# Side-chain changes in a minibinder against Cas2

The target was the bacterial CRISPR-associated endoribonuclease Cas2.

Target sequence: MISENTKSFVVIAYDITDDKRRRKLAKFLEGYGDRVQYSVFEARLNKRQLMYVAGKIKRLIDEEEDSVRIYVLCNSCVEKIKVIGLGEIFELDFVYII

Starting binder sequence: GRPLNDEEILEAFFSFGDPFTDLQMKPNPTPAELQDLVRRFERMRDILAASAGVSASQPGYADYFPPDDRELFLPMQRLLEEFLRKHQQ

All structures and outcomes described here were predicted by computation, and none was measured in the laboratory.

## 1. Asp18Glu and Asp69Met

The first mutant changed Asp18, in binder helix 1, and Asp69, in helix 3. Asp18 had formed salt bridges with target Lys56 and Arg59, and Asp69 with target Arg48. The modelled interface deteriorated sharply, and the starting design remained the parent sequence. Glu18 paired only with Arg59, while Met69 hardly reached Arg48. Lost charge pairing was the likely cause, though the blame could not be divided between the changes.

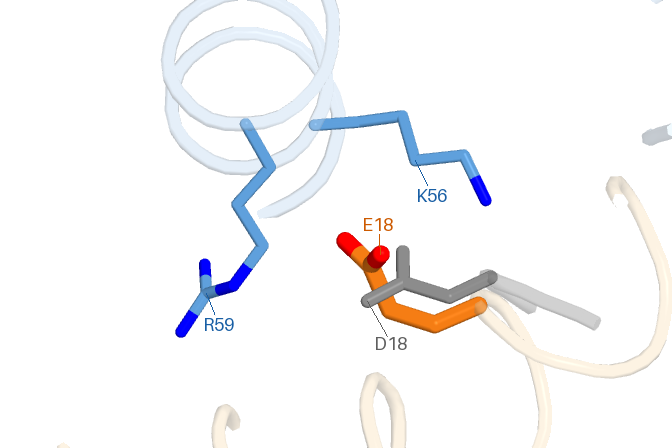
Asp18Glu beside target Lys56 and Arg59, with the old side chain gray, the new one orange and target residues blue. Here and below, any dashes link polar atoms that lie close in one sampled model; only those that persist from model to model count as bonds in the text.

## 2. Gly17Asp

Gly17, in binder helix 1, hydrogen-bonded through its backbone to target Lys56. Aspartate here was predicted to impair binding and was not kept. Asp17 added a salt bridge to Lys56 and a hydrogen bond to target Tyr52, but binder Ile9 and Asp69 stopped packing against target Arg48. Accommodating a side chain may have shifted the binder at a net cost.

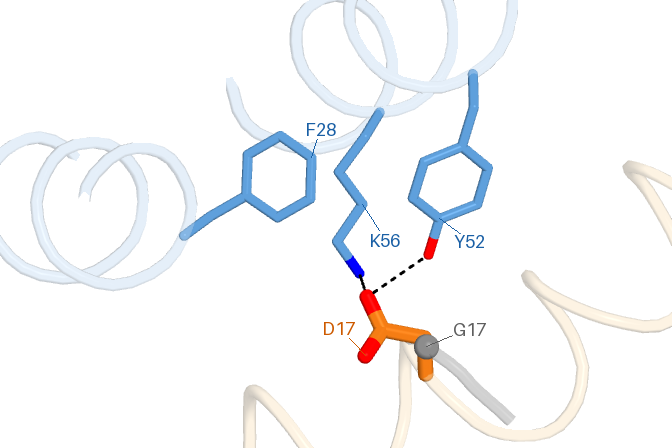
Gly17Asp with target Phe28, Tyr52 and Lys56.

## 3. Asp69Lys

This change reversed the charge of the binder residue paired with target Arg48. Predicted binding suffered badly, and the parent sequence stood. Lys69 still lay against Arg48, but a like charge had replaced the salt bridge, which probably explained the loss. A new pairing between binder Asp68 and Arg48 did not compensate.

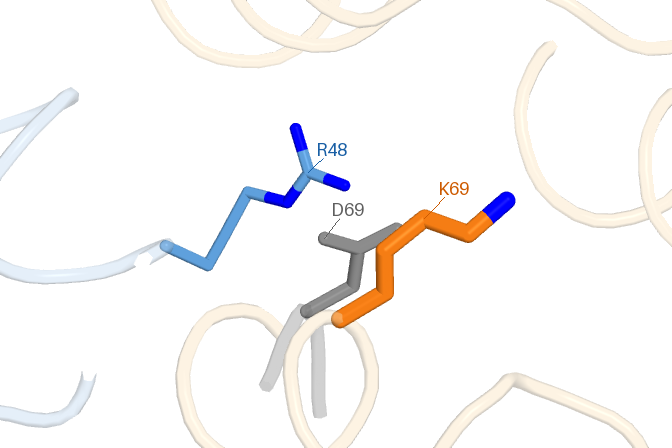
Asp69Lys next to target Arg48.

## 4. Lys26Asn and Ile47Arg

Neither Lys26, in a binder loop, nor Ile47, in binder helix 2, had a steady contact with the target. With both replaced, the modelled interface improved, and the mutant became the parent sequence. The new residues also stayed clear of the target, so the contacts explained neither the gain nor which change supplied it.

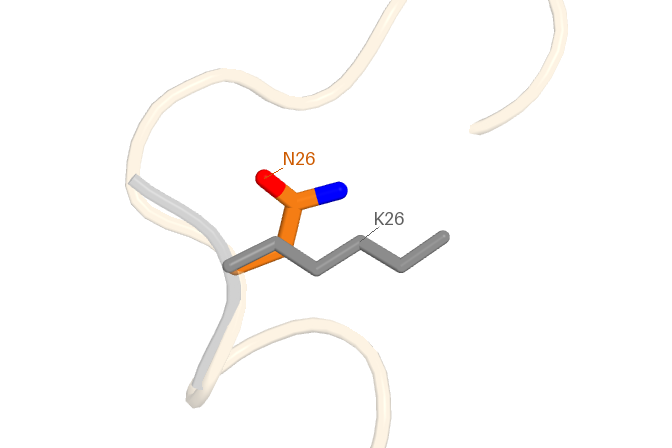
Lys26Asn, with no target residue near enough to draw.

## 5. Asp22Trp

Asp22, in binder helix 1, formed a salt bridge with target Lys24. Tryptophan made the modelled interface deteriorate and was discarded. Trp22 found no stable partner, and binder Asp18 lost its salt bridges to target Lys56 and Arg59. The bulky ring appeared to have disturbed the seating of the helix well beyond its own position.

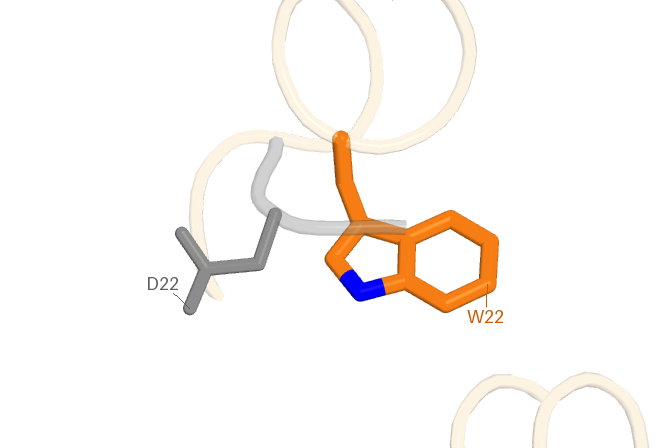
Asp22Trp, with the old binder laid onto the new pose and no target residue within drawing range.

## 6. Asp68Glu

In binder helix 3, Asp68 rested against target Asn46. Lengthening it left predicted binding essentially unchanged, so the parent sequence was retained. Glu68 made a backbone hydrogen bond to Asn46 and touched target Arg48, but also brought its charge near target Glu4. These effects may have cancelled.

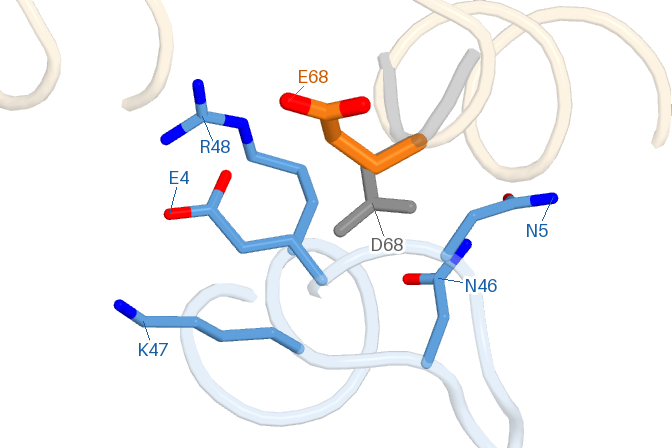
Asp68Glu among target Glu4, Asn5, Asn46, Lys47 and Arg48.

## 7. Phe14Trp

From binder helix 1, Phe14 packed against target Tyr52, Gly55, Lys56 and Arg59. The larger ring was predicted to impair binding and was not adopted. Trp14 hydrogen-bonded to the backbone of Tyr52 but lost contact with Lys56, suggesting that the indole fitted less well into the shallow space over Gly55.

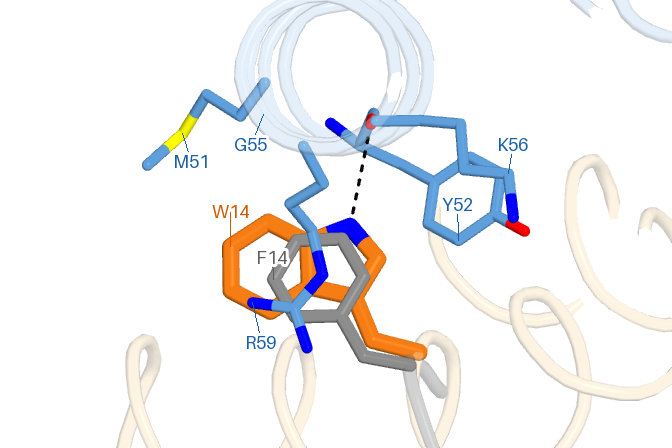
Phe14Trp against target Met51, Tyr52, Gly55, Lys56 and Arg59.

## 8. Leu79Gln

Leu79, in binder helix 3, lay against target Gly31. Glutamine improved the modelled interface and was carried forward. Its amide hydrogen-bonded to the backbone of Gly31, and binder Asp69 regained its packing against target Arg48. Glycine leaves its backbone accessible, which probably made a polar partner more useful than a hydrocarbon.

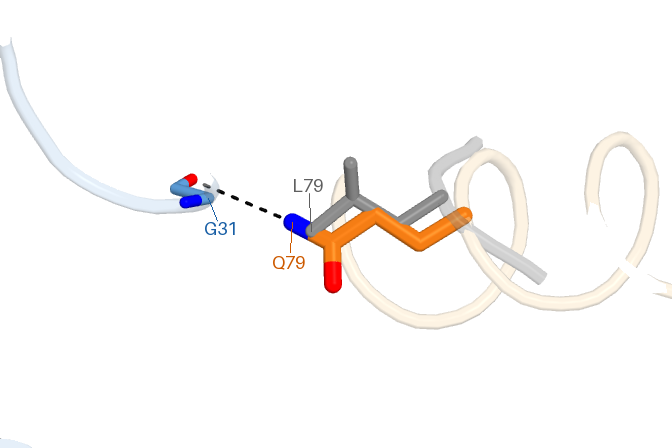
Leu79Gln beside target Gly31.

## 9. Met76Glu

Met76, also in binder helix 3, packed against target Tyr52. A marked deterioration of the modelled interface followed the change to glutamate, and methionine stayed. Glu76 hydrogen-bonded to target Tyr32 and Tyr52, but binder Phe14 lost contact with Tyr52, as did binder Leu10 with target Met51. Burying a carboxylate in this nonpolar cluster likely cost more than its hydrogen bonds repaid.

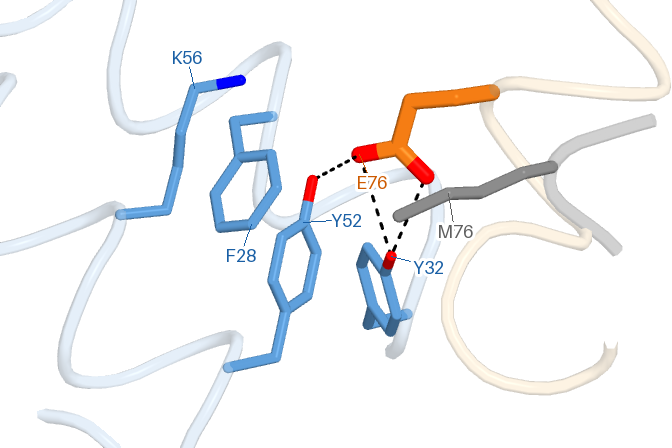
Met76Glu with target Phe28, Tyr32, Tyr52 and Lys56.

## 10. Pro75Asn

Pro75 sat in binder helix 3 without any lasting target contact. Asparagine was predicted to improve binding, and this mutant became the parent sequence. Asn75 hydrogen-bonded to the backbone of target Gly31, joining Gln79 one helical turn away. That bond may have supplied the gain, although removing a proline could also have relaxed the helix.

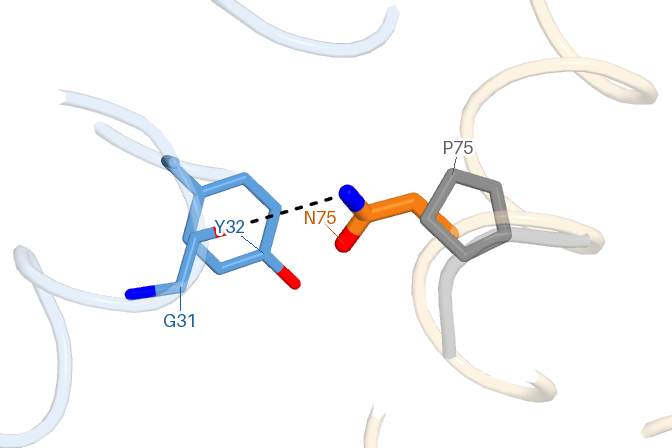
Pro75Asn near target Gly31 and Tyr32.

## 11. Asp18Asn

This change preserved the shape of binder Asp18 while removing the charge that paired with target Lys56 and Arg59. It was predicted to impair binding severely and was dropped. Asn18 hydrogen-bonded to Lys56 and touched Arg59, but a neutral amide could form no salt bridge. The charge therefore seemed important.

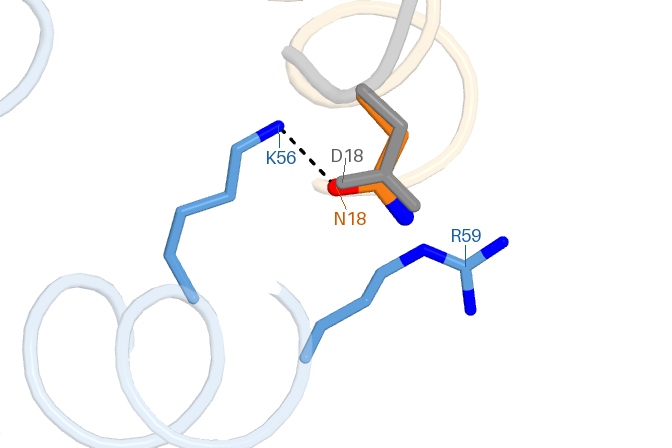
Asp18Asn facing target Lys56 and Arg59.

## 12. Pro67Glu and Met76Pro

Both changes lay in binder helix 3, where Pro67 had no steady target contact and Met76 packed against target Tyr52. The modelled interface deteriorated greatly, leaving the parent sequence in place. No reliable bound arrangement emerged, so new contacts could not be assigned. Pro76 may have kinked the helix and removed nonpolar packing, but its effect was not separated from that of Glu67.

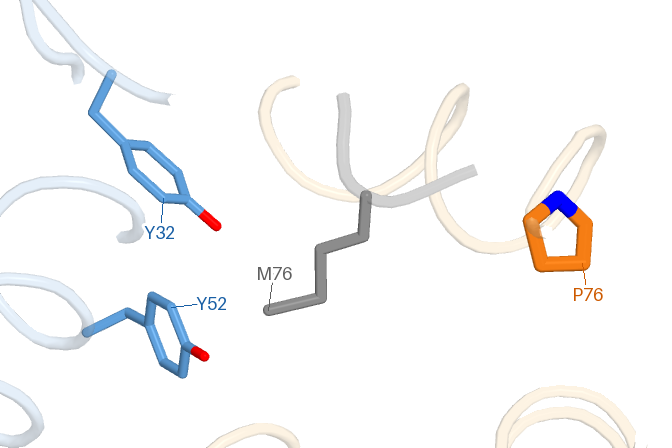
Met76Pro with target Tyr32 and Tyr52, the mutant laid onto the pose of the parent sequence.

## 13. Asp22Asn

Here an amide replaced the binder carboxylate paired with target Lys24. Predicted binding held steady, and Asp22 was kept. Asn22 hydrogen-bonded to the same lysine. Unlike position 18, this site apparently needed only a small polar partner, which tryptophan had not provided.

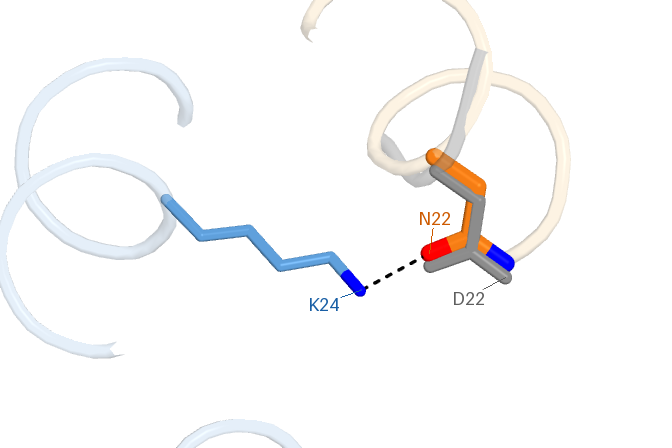
Asp22Asn beside target Lys24.

## 14. Phe14Leu and Asn75His

Binder Phe14 covered target Tyr52, Gly55, Lys56 and Arg59, while binder Asn75 bonded to the backbone of target Gly31. The mutant's modelled interface was about as good as before, and the parent sequence was unchanged. Leu14 kept those partners except Gly55; His75 preserved the hydrogen bond and packed against target Tyr32. Each may have been tolerated, or one may have offset the other.

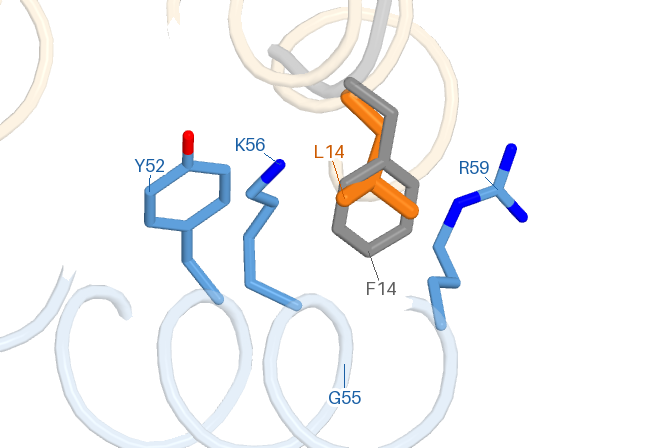
Phe14Leu against target Tyr52, Gly55, Lys56 and Arg59.

## 15. Asp18Tyr

An aromatic ring took the place of the binder aspartate that bridged target Lys56 and Arg59. The modelled interface deteriorated, and the change was set aside. Tyr18 packed against both residues without pairing with their charges. That packing may explain why it cost less than asparagine had.

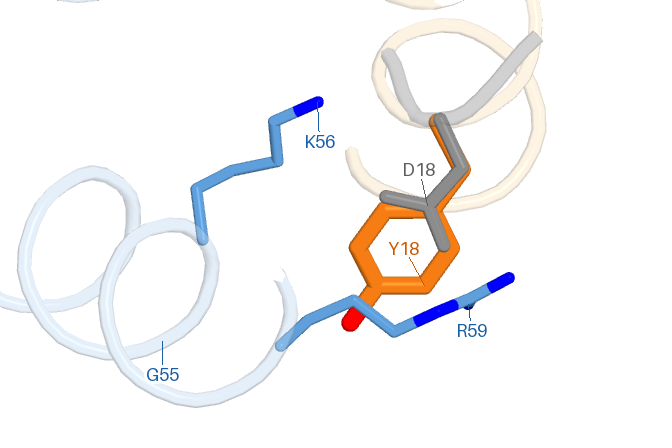
Asp18Tyr with target Gly55, Lys56 and Arg59.

## 16. Asp18Glu and Met25Tyr

In binder helix 1, Asp18 paired with target Lys56 and Arg59, and Met25 lay across target Arg23, Lys24 and Lys27. Together the changes were predicted to impair binding greatly, and neither was retained. Glu18 preserved the salt bridges, whereas Tyr25 exchanged broad packing for a hydrogen bond to Arg23. The lost packing was a plausible cause, but glutamate, never tried alone, might also have been too long.

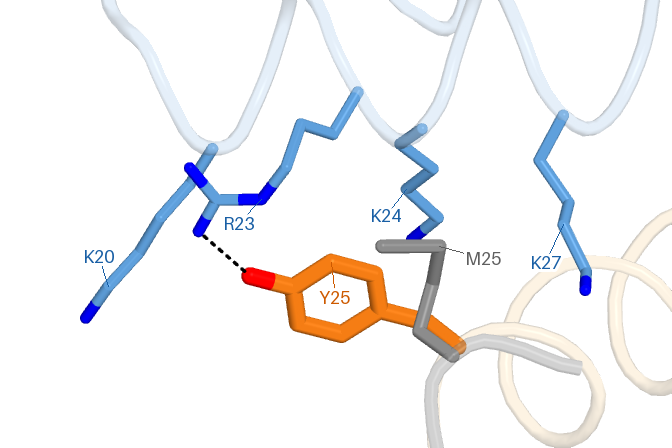
Met25Tyr near target Lys20, Arg23, Lys24 and Lys27.

## 17. Asp68Glu

This change was repeated in the current parent sequence, where binder Asp68 touched target Asn46 and hydrogen-bonded to it and to the backbone of target Lys47. Again the modelled interface showed no appreciable change, and aspartate remained. Glu68 lost the Lys47 bond and reached target Arg48 and Glu4, probably balancing extra packing against charge repulsion.

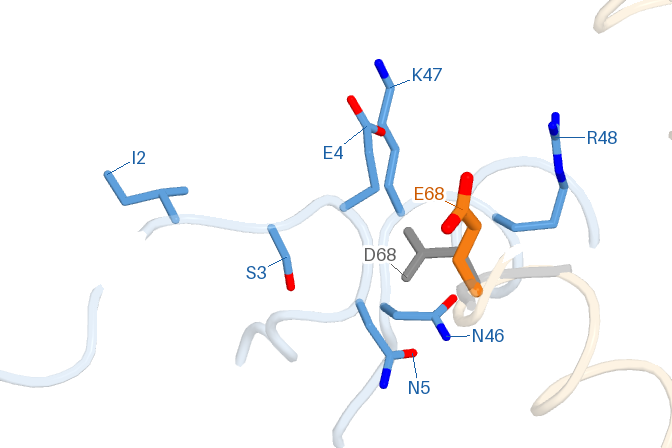
Asp68Glu with target Glu4, Asn46, Lys47, Arg48 and neighboring residues.

## 18. Leu10Arg and Asp69Phe

Leu10, in binder helix 1, packed against target Met51 and Tyr52, while binder Asp69 paired with target Arg48. Replacing both was predicted to impair binding, so the parent sequence stood. Arg10 merely grazed Met51, Phe69 scarcely met Arg48, and binder Ile9 and Phe13 lost their packing on Arg48. Either the lost nonpolar contact or the lost salt bridge could have been responsible.

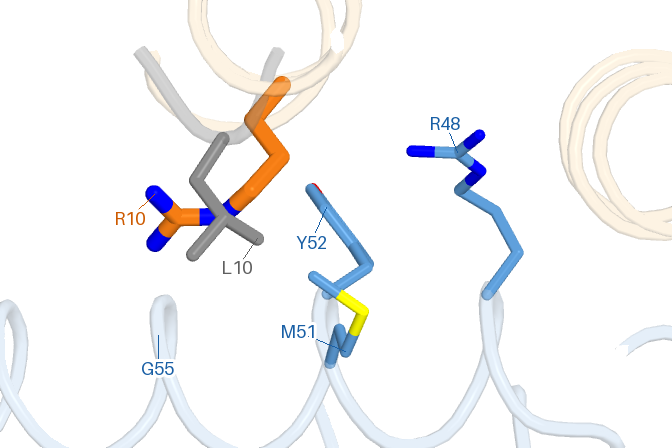
Leu10Arg beside target Arg48, Met51, Tyr52 and Gly55.

## The resulting design

The best design was mutant 10, carrying Lys26Asn, Ile47Arg, Pro75Asn and Leu79Gln. Its interface was modelled with confidence, and its predicted binding was much improved over the start.

Final binder sequence: GRPLNDEEILEAFFSFGDPFTDLQMNPNPTPAELQDLVRRFERMRDRLAASAGVSASQPGYADYFPPDDRELFLNMQRQLEEFLRKHQQ

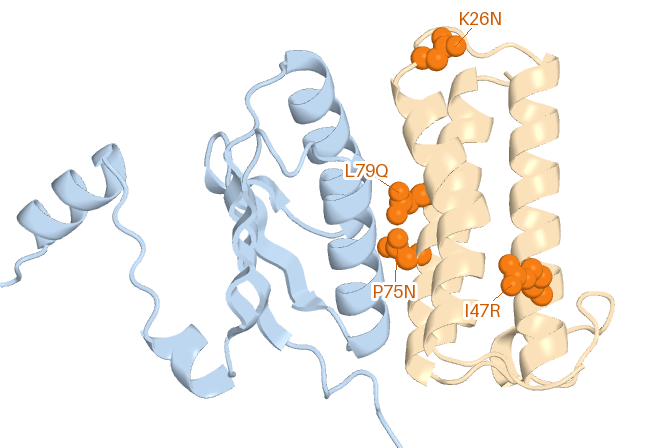
The final complex, with the target pale blue, the binder pale orange and the side chains that differ from the start as orange spheres.

## What the predictions favored

The predictions favored a nonpolar center flanked by acidic residues. Binder Leu10, Phe13, Phe14, Leu72 and Met76 gathered around target Tyr52, while Met25 lay across target Arg23, Lys24 and Lys27. Aspartate was preferred at binder position 18, facing target Lys56 and Arg59, and at 69, facing target Arg48. Hydrogen-bond donors at binder positions 75 and 79 suited the backbone of target Gly31. There was more latitude at binder positions 22, which accepted asparagine, and 68, which accepted glutamate.

The changes to avoid were removing the charge at binder position 18, reversing it at 69, burying a carboxylate at 76, and adding bulk with aspartate at 17 or tryptophan at 14 or 22. In these models, a new hydrogen bond was worth having chiefly where the existing packing and charge pairs survived.